# Nanobody mutations at the interface with FtsY

The target is the signal recognition particle-docking protein FtsY.

Target sequence: MKSLLETLQEALVSEKKDEITDEKSFREYARSLFEEAFGDDLDEDEMKEIVDGLIAKQKEDDLDWGEVVGMLQQSMGPK

Starting nanobody, numbered sequentially along the chain: QVQLQESGGGLVQAGGSLRLSCAASEHIHFAFQMGWFRQAPGKEREFVAAIIPATRKTYYADSVKGRFTISRDNAKRTQYLQMSSLKPEDTAVYYCAASNIAGEVLLEEDVAYWGQGTQVTVSS

Folding the sequences together gives this model.
């Protein structure tokens, strides 16, 4: 059962998804998703390393930020 | 989509050690859980070990606790299974696995990506 905090976090994350157009906004979005998935167990340094890898991929392949968000979203949920 | 490449399997005497490696061969940058399963002839595939990259937590089957260690280098997108004090019972094909589902247990049904498997044979 979702808490009020989890409901508010999901609403904020969904709203920010439409505004992801640069590295900074992507980092904030990714952090929100990792925090939702792992909570207090999240290792800040490991998250940064993973997110840095996604950003490096964006730059190497000249991806839209929408594509990078899509890669992250597939990794965060079942499909 | 994503292919996983195992290496490091082979023949080893009981009491010996072996290190397996698994790297993604495509442009994938993480999975929520990564780990190893193994399958001996005539047996069902069984869980061996898992790691959650974003938390560094590790989990082991009871049969390998204290002898096997899983680790991951996030920068290289590679995971390792260090196997020590090997027994003939450890003889199996070892499969690298990755899941995009968070959790404390890596269930076979949740695995999204499998390697082709690498044979580990432990002789007496």
């Amino acid at each position: 059962m979702k808490s009020l905090l989890e409901t508010l976090q999901e609403a904020l994350v969904s709203e920010k998804k439409d505004e992801i157009t640069d590295e900074k906004s992507f980092r904030e979005y990714a952090r929100s998703l990792f925090e939702e998935a792992f909570g207090d167990d999240l290792d800040e340094d490991e998250m940064k390393e993973i997110v840095d890898g996604l950003i490096a991929k964006q730059k190497e392949d000249d991806l839209d930020w929408g594509e990078v968000v899509g890669m992250l979203q597939q990794s965060m949920g079942p499909k | 989509q994503v292919q996983l490449q195992e290496s490091g399997g082979g023949l080893v005497q009981a009491g010996g050690s072996l290190r397996l490696s698994c790297a993604a061969s495509e442009h994938i940058h993480f999975a929520f859980q990564m780990g190893w399963f193994r399958q001996a002839p005539g047996k069902e595939r069984e869980f061996v070990a898992a790691i959650i990259p974003a938390t560094r937590k590790t989990y082991y089957a009871d049969s390998v606790k204290g002898r096997f260690t899983i680790s991951r280098d996030n920068a290289k997108r590679t995971q390792y299974l260090q196997m020590s004090s090997l027994k003939p019972e450890d003889t199996a094909v070892y499969y690298c696995a990755a899941s995009n589902i968070a959790g404390e247990v890596l269930l076979e049904e949740d695995v999204a990506y499998w390697g082709q498997g690498t044979q580990v044979t432990v002789s007496s």

All structures and binding effects described here are computed predictions, and none has been measured.

## Position 29 of CDR1

The variant with phenylalanine in place of the binder's His29 is predicted to lose much of its affinity. In the starting design, this histidine lies against Gly53 and Lys57 on a target helix. Phenylalanine is larger and cannot form side-chain hydrogen bonds, but the mutant has no reliable modelled pose to show whether either difference matters.

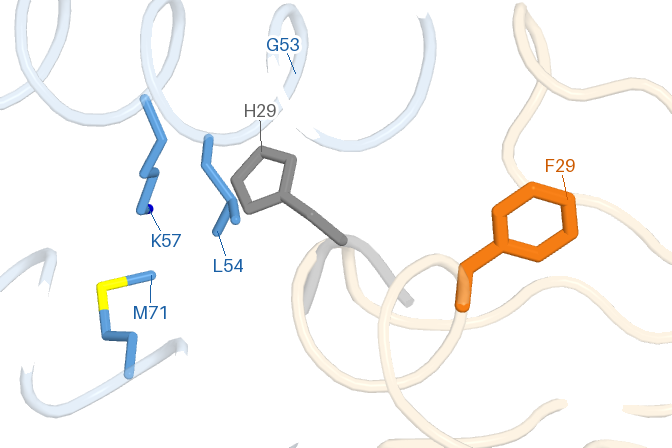
Phenylalanine in place of His29, overlaid on the earlier pose near target Gly53, Leu54 and Lys57, with the old side chain gray, the new one orange and target residues blue. The close-ups each come from a single predicted structure, whose polar contacts are dashed; the text goes by what most predictions agree on, which may be fewer bonds.

In this binder, aspartate in place of His29 reduces predicted binding. An acid could in principle pair with the target's Lys57, but it gives up the ring that rests there and on Gly53. The placement of this mutant is also uncertain, and His29 stays.

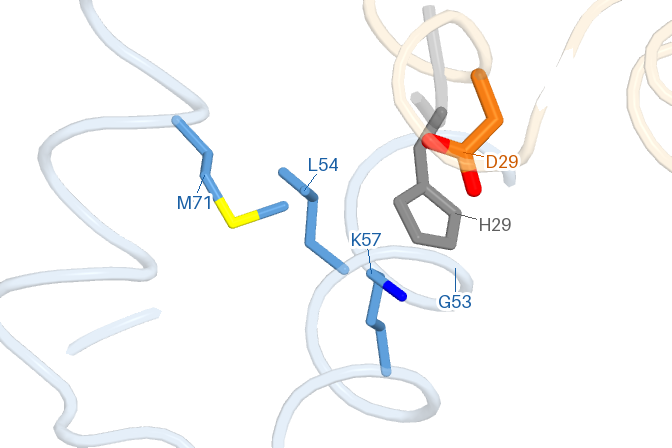
Aspartate in place of His29, with target Gly53, Leu54, Lys57 and Met71.

## The CDR2 and CDR3 loops

Introduced into the starting binder, leucine in place of Ile52 is a large setback for predicted binding. This CDR2 isoleucine has no consistent contact with the target, and the mutant does not dock convincingly. Because the two side chains differ in branching rather than size, Ile52 may help shape the loop.

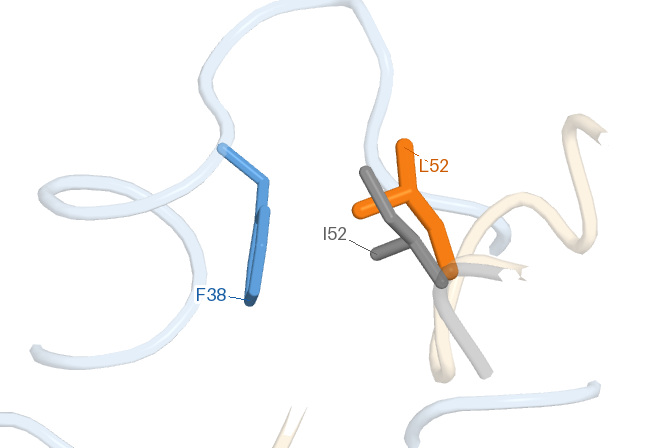
Leucine in place of Ile52, overlaid on the earlier pose beside target Phe38.

The computed effect of glycine in place of Ala102, in the binder's CDR3, is to weaken binding. The alanine makes no stable contact in the starting complex, and the mutant's position on the target is unresolved. Glycine may make the loop too flexible, though the contacts offer no evidence for this.

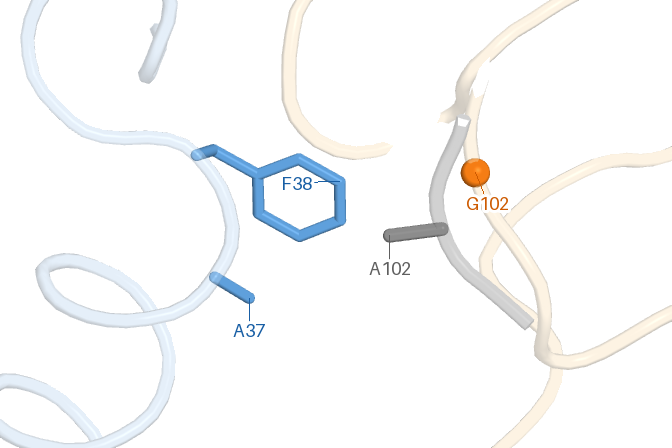
Glycine in place of Ala102, overlaid on the earlier pose near target Ala37 and Phe38.

In silico, arginine in place of the binder's Ala54 should sharply lower affinity for the target. This CDR2 alanine sits against the target's Phe34 and Phe38, and its backbone forms a hydrogen bond with the backbone of target Asp43. No dependable complex emerges for the mutant. A long, charged side chain probably cannot fit where a methyl group meets aromatic rings.

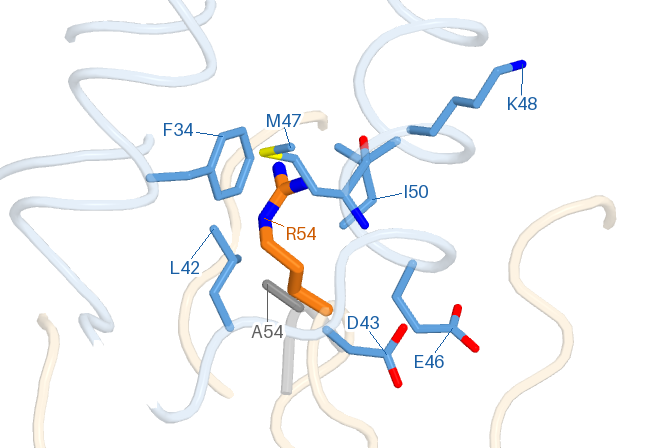
Arginine in place of Ala54, overlaid on the earlier pose among target residues including Phe34, Leu42, Asp43 and Glu46.

The variant with valine in place of the binder's Ile101 is expected to lose affinity. The mutation removes a single carbon from a CDR3 residue that has no regular contact with the target. The mutant cannot be placed with confidence, and the contacts leave the loss unexplained.

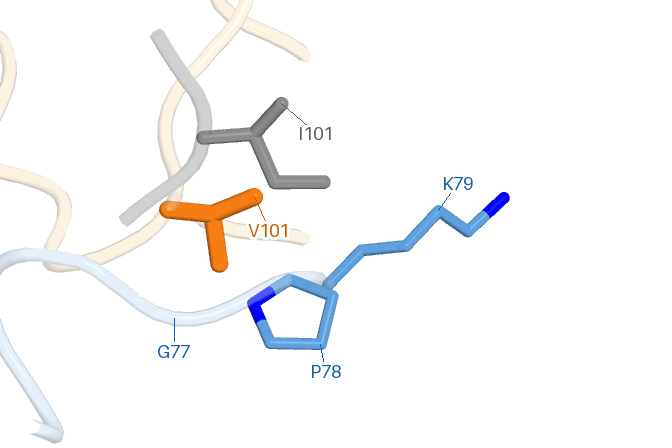
Valine in place of Ile101, with target Gly77, Pro78 and Lys79.

## The CDR1 contact with target Gly53 and Lys57

In this binder, tyrosine in place of His29 lowers predicted binding. Like the other replacements for this histidine, it yields no trustworthy pose. Neither a larger ring nor a small acid substitutes well, which suggests that the size and polarity of histidine together suit the surface at target Gly53 and Lys57.

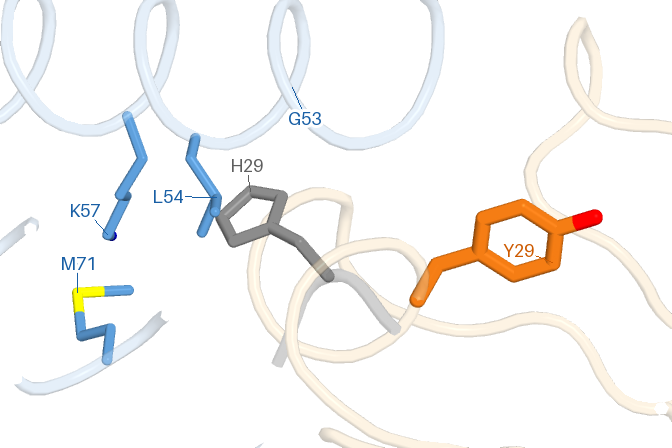
Tyrosine in place of His29, with target Gly53, Leu54, Lys57 and Met71.

## Positions 52 to 54 of CDR2 and position 100 of CDR3

Introduced into the starting binder, lysine in place of Ala54 is a major setback for modelled binding. As with arginine, the alanine's fit against target Phe34 and Phe38 gives way to an uncertain complex. Both results suggest that there is no room here for a long cation, despite the acidic target residues nearby.

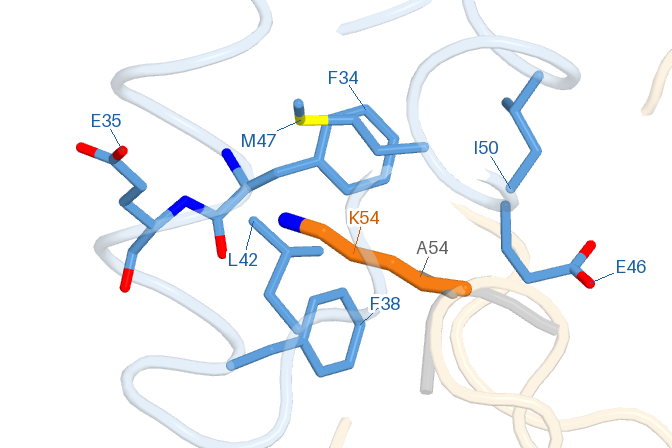
Lysine in place of Ala54, overlaid on the earlier pose among target residues including Phe34, Phe38, Leu42 and Glu46.

What lysine in place of the binder's Asn100 does to predicted binding is weaken it greatly. The CDR3 asparagine only grazes the target's Ser75, and the mutant has no well-defined binding position. So light a contact does not account for a loss of this size.

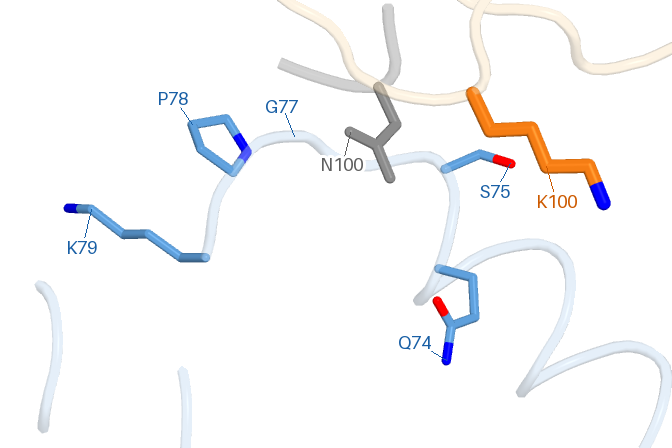
Lysine in place of Asn100, with target Gln74, Ser75, Gly77, Pro78 and Lys79.

In silico, valine in place of the binder's Ile52 should lower affinity. Valine gains a contact with target Phe38 that isoleucine lacks, but the binder's His29 loses its contact with target Lys57. Together with the leucine result, this suggests that Ile52 helps set how the binder sits on the target. The starting sequence remains the best design so far.

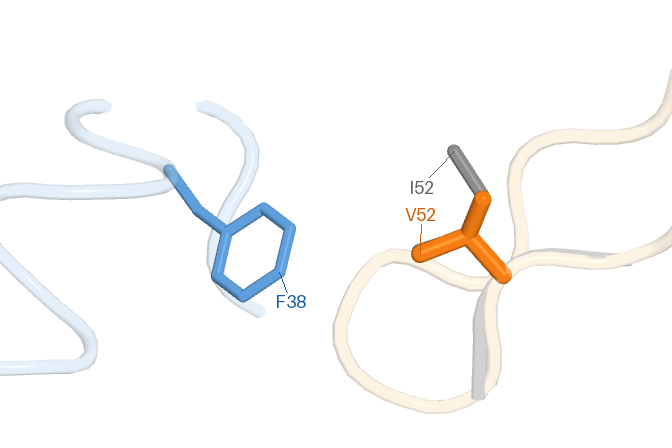
Valine in place of Ile52, beside target Phe38.

The variant with leucine in place of the binder's Pro53 is predicted to gain substantial affinity, and it becomes the best design so far. Both residues only brush target Glu46 and Ile50, so the contacts at this position do not explain the gain. Replacing proline frees the backbone, which may let CDR2 and the neighboring loops settle more closely. Consistent with that reading, the binder's Phe32, which initially meets target Ser75 and Met76, now also reaches Phe34, Ile50 and Leu72. Leu53 is carried into the following mutants.

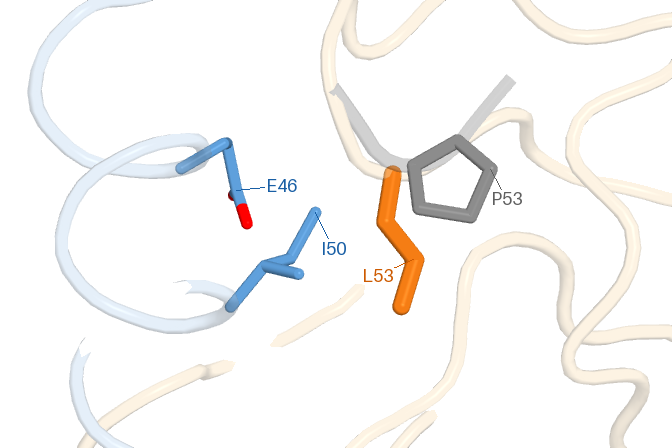
Leucine in place of Pro53, with target Glu46 and Ile50.

## CDR1 and the target helices

In the Leu53 binder, tyrosine in place of Phe32 strongly reduces predicted binding. The phenylalanine occupies a largely hydrophobic pocket formed by target Phe34, Ile50, Leu72, Ser75 and Met76. Tyrosine keeps Phe34, Ile50 and Ser75 but loses Leu72 and Met76. Its hydroxyl probably adds bulk and polarity that the pocket cannot accommodate, so Phe32 is retained.

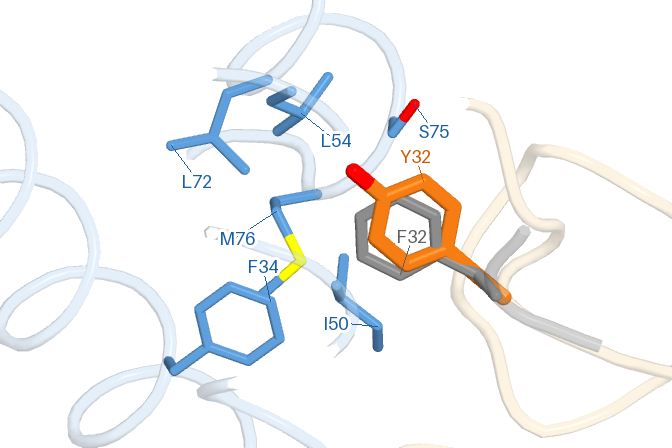
Tyrosine in place of Phe32, with target Phe34, Ile50, Leu54, Leu72, Ser75 and Met76.

Introduced into the Leu53 binder, aspartate in place of His29 is again a setback for predicted binding. In this background, histidine touches target Gly53, Lys57 and Glu60, and forms a hydrogen bond with Glu60. Aspartate stays against Lys57, makes a salt bridge with it and adds a backbone hydrogen bond to target Leu54. However, it loses the Gly53 contact and the bond to Glu60, and brings its negative charge close to that glutamate. These costs appear to outweigh the new interactions.

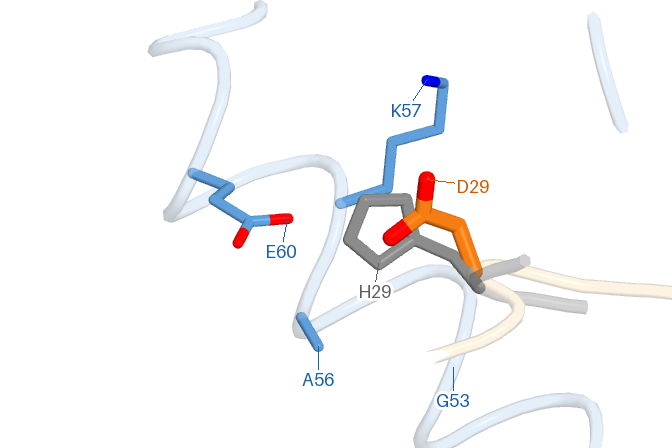
Aspartate in place of His29, with target Gly53, Ala56, Lys57 and Glu60.

## CDR2 and the target's acidic loop

The computed effect of lysine in place of the binder's Thr55 is to weaken binding considerably. Lysine touches target Phe38 and Asp41, just as threonine does, but the binder's nearby Lys57 loses both its contact and its salt bridge with Asp41. The added lysine seems to crowd or repel an existing charge partner without supplying a salt bridge of its own. Thr55 stays.

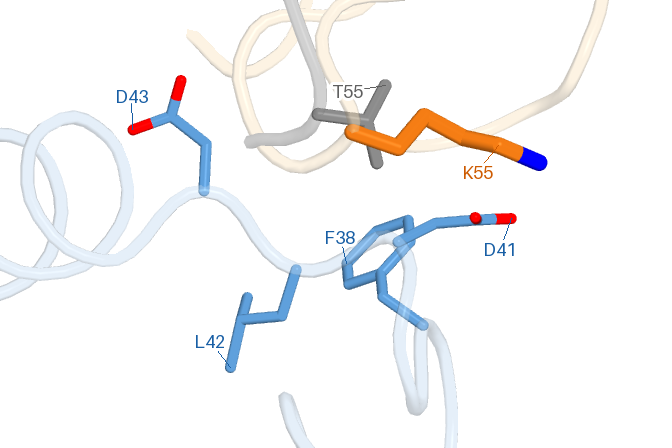
Lysine in place of Thr55, with target Phe38, Asp41, Leu42 and Asp43.

## The aromatic residues of CDR1

In silico, tyrosine in place of the binder's Phe30 should raise affinity for the target. Phenylalanine rests against target Leu54 and Met71, and tyrosine keeps both while adding Gly53. No hydrogen bond from the hydroxyl is evident, so the benefit may come from broader coverage of the helix. This mutant, with Tyr30 and Leu53, becomes the best design so far.

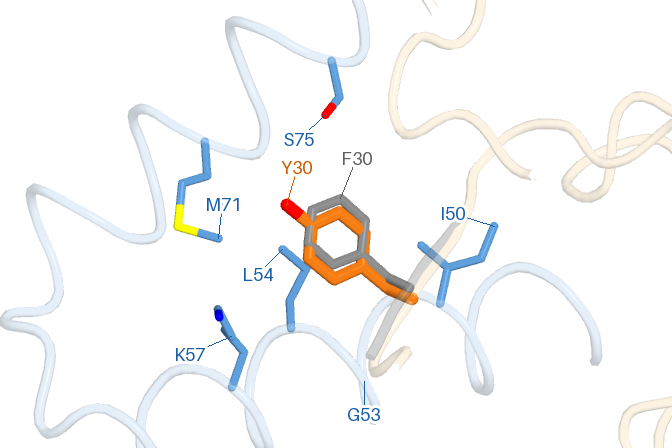
Tyrosine in place of Phe30, with target residues including Gly53, Leu54 and Met71.

The variant of that design with valine in place of Phe32 is expected to lose much of its affinity. Valine reaches only target Ser75, giving up Phe34, Ile50, Leu72 and Met76, and the binder's Tyr30 also loses its contact with target Gly53. Valine is apparently too short to fill the pocket, whereas tyrosine is apparently too large or polar. The mutation is not kept.

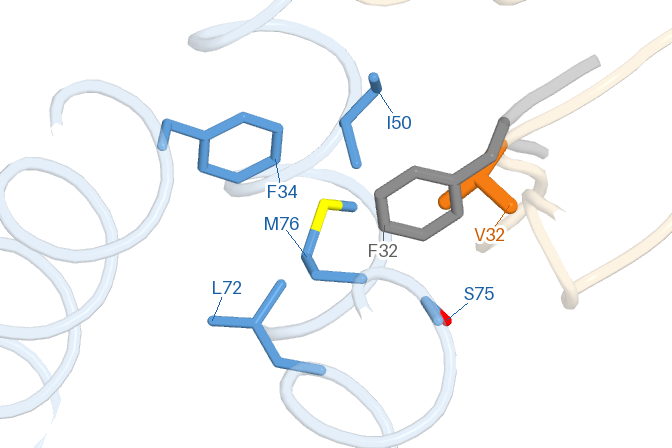
Valine in place of Phe32, with target Phe34, Ile50, Leu72, Ser75 and Met76.

## The complete interface

The best design overall carries leucine in place of Pro53 and tyrosine in place of Phe30. It is predicted to bind far better than the starting nanobody, and its interface is modelled with confidence.

Final sequence: QVQLQESGGGLVQAGGSLRLSCAASEHIHYAFQMGWFRQAPGKEREFVAAIILATRKTYYADSVKGRFTISRDNAKRTQYLQMSSLKPEDTAVYYCAASNIAGEVLLEEDVAYWGQGTQVTVSS

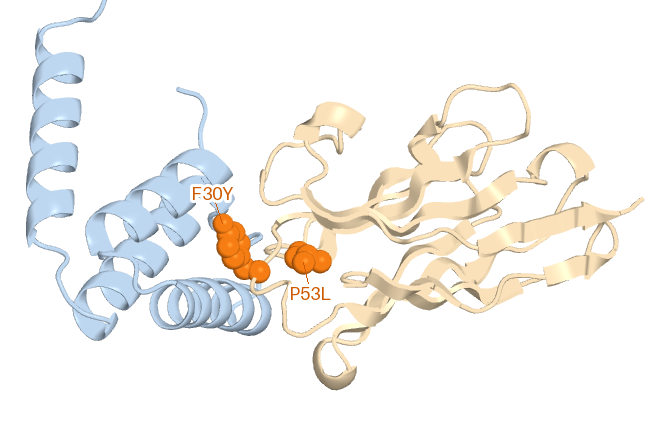
The whole final complex, with the target pale blue, the binder pale orange and the side chains that differ from the start as orange spheres.

Against the target's helices, the predictions favor three ring-bearing residues in CDR1. Phenylalanine at binder position 32 fills the pocket of Phe34, Ile50, Leu72, Ser75 and Met76, while tyrosine at 30 covers Gly53, Leu54 and Met71. Histidine at 29 lies along Gly53, Ala56 and Lys57 and forms a hydrogen bond with Glu60.

In CDR2, the predictions favor isoleucine at 52, leucine over proline at 53, and small side chains at 54 and 55 beside target Phe38. Positive charge sits just beyond these, where the binder's Arg56 pairs with target Asp43 and Glu46 and its Lys57 pairs with Asp41. Framework residues Arg72 and Asn74 also engage target Glu46, although none of these four binder residues is tested by mutation. CDR3 is favored in its original form, with Asn100 and Ala102 making backbone hydrogen bonds to target Ser75, and Ala102 touching Met76.

The predictions argue against lysine or arginine at binder position 54, lysine at 55 or 100, an acid or a larger ring at 29, and tyrosine or valine at 32. They also disfavor the conservative changes tried at 52, 101 and 102, even though those residues have no consistent target contact in the starting design.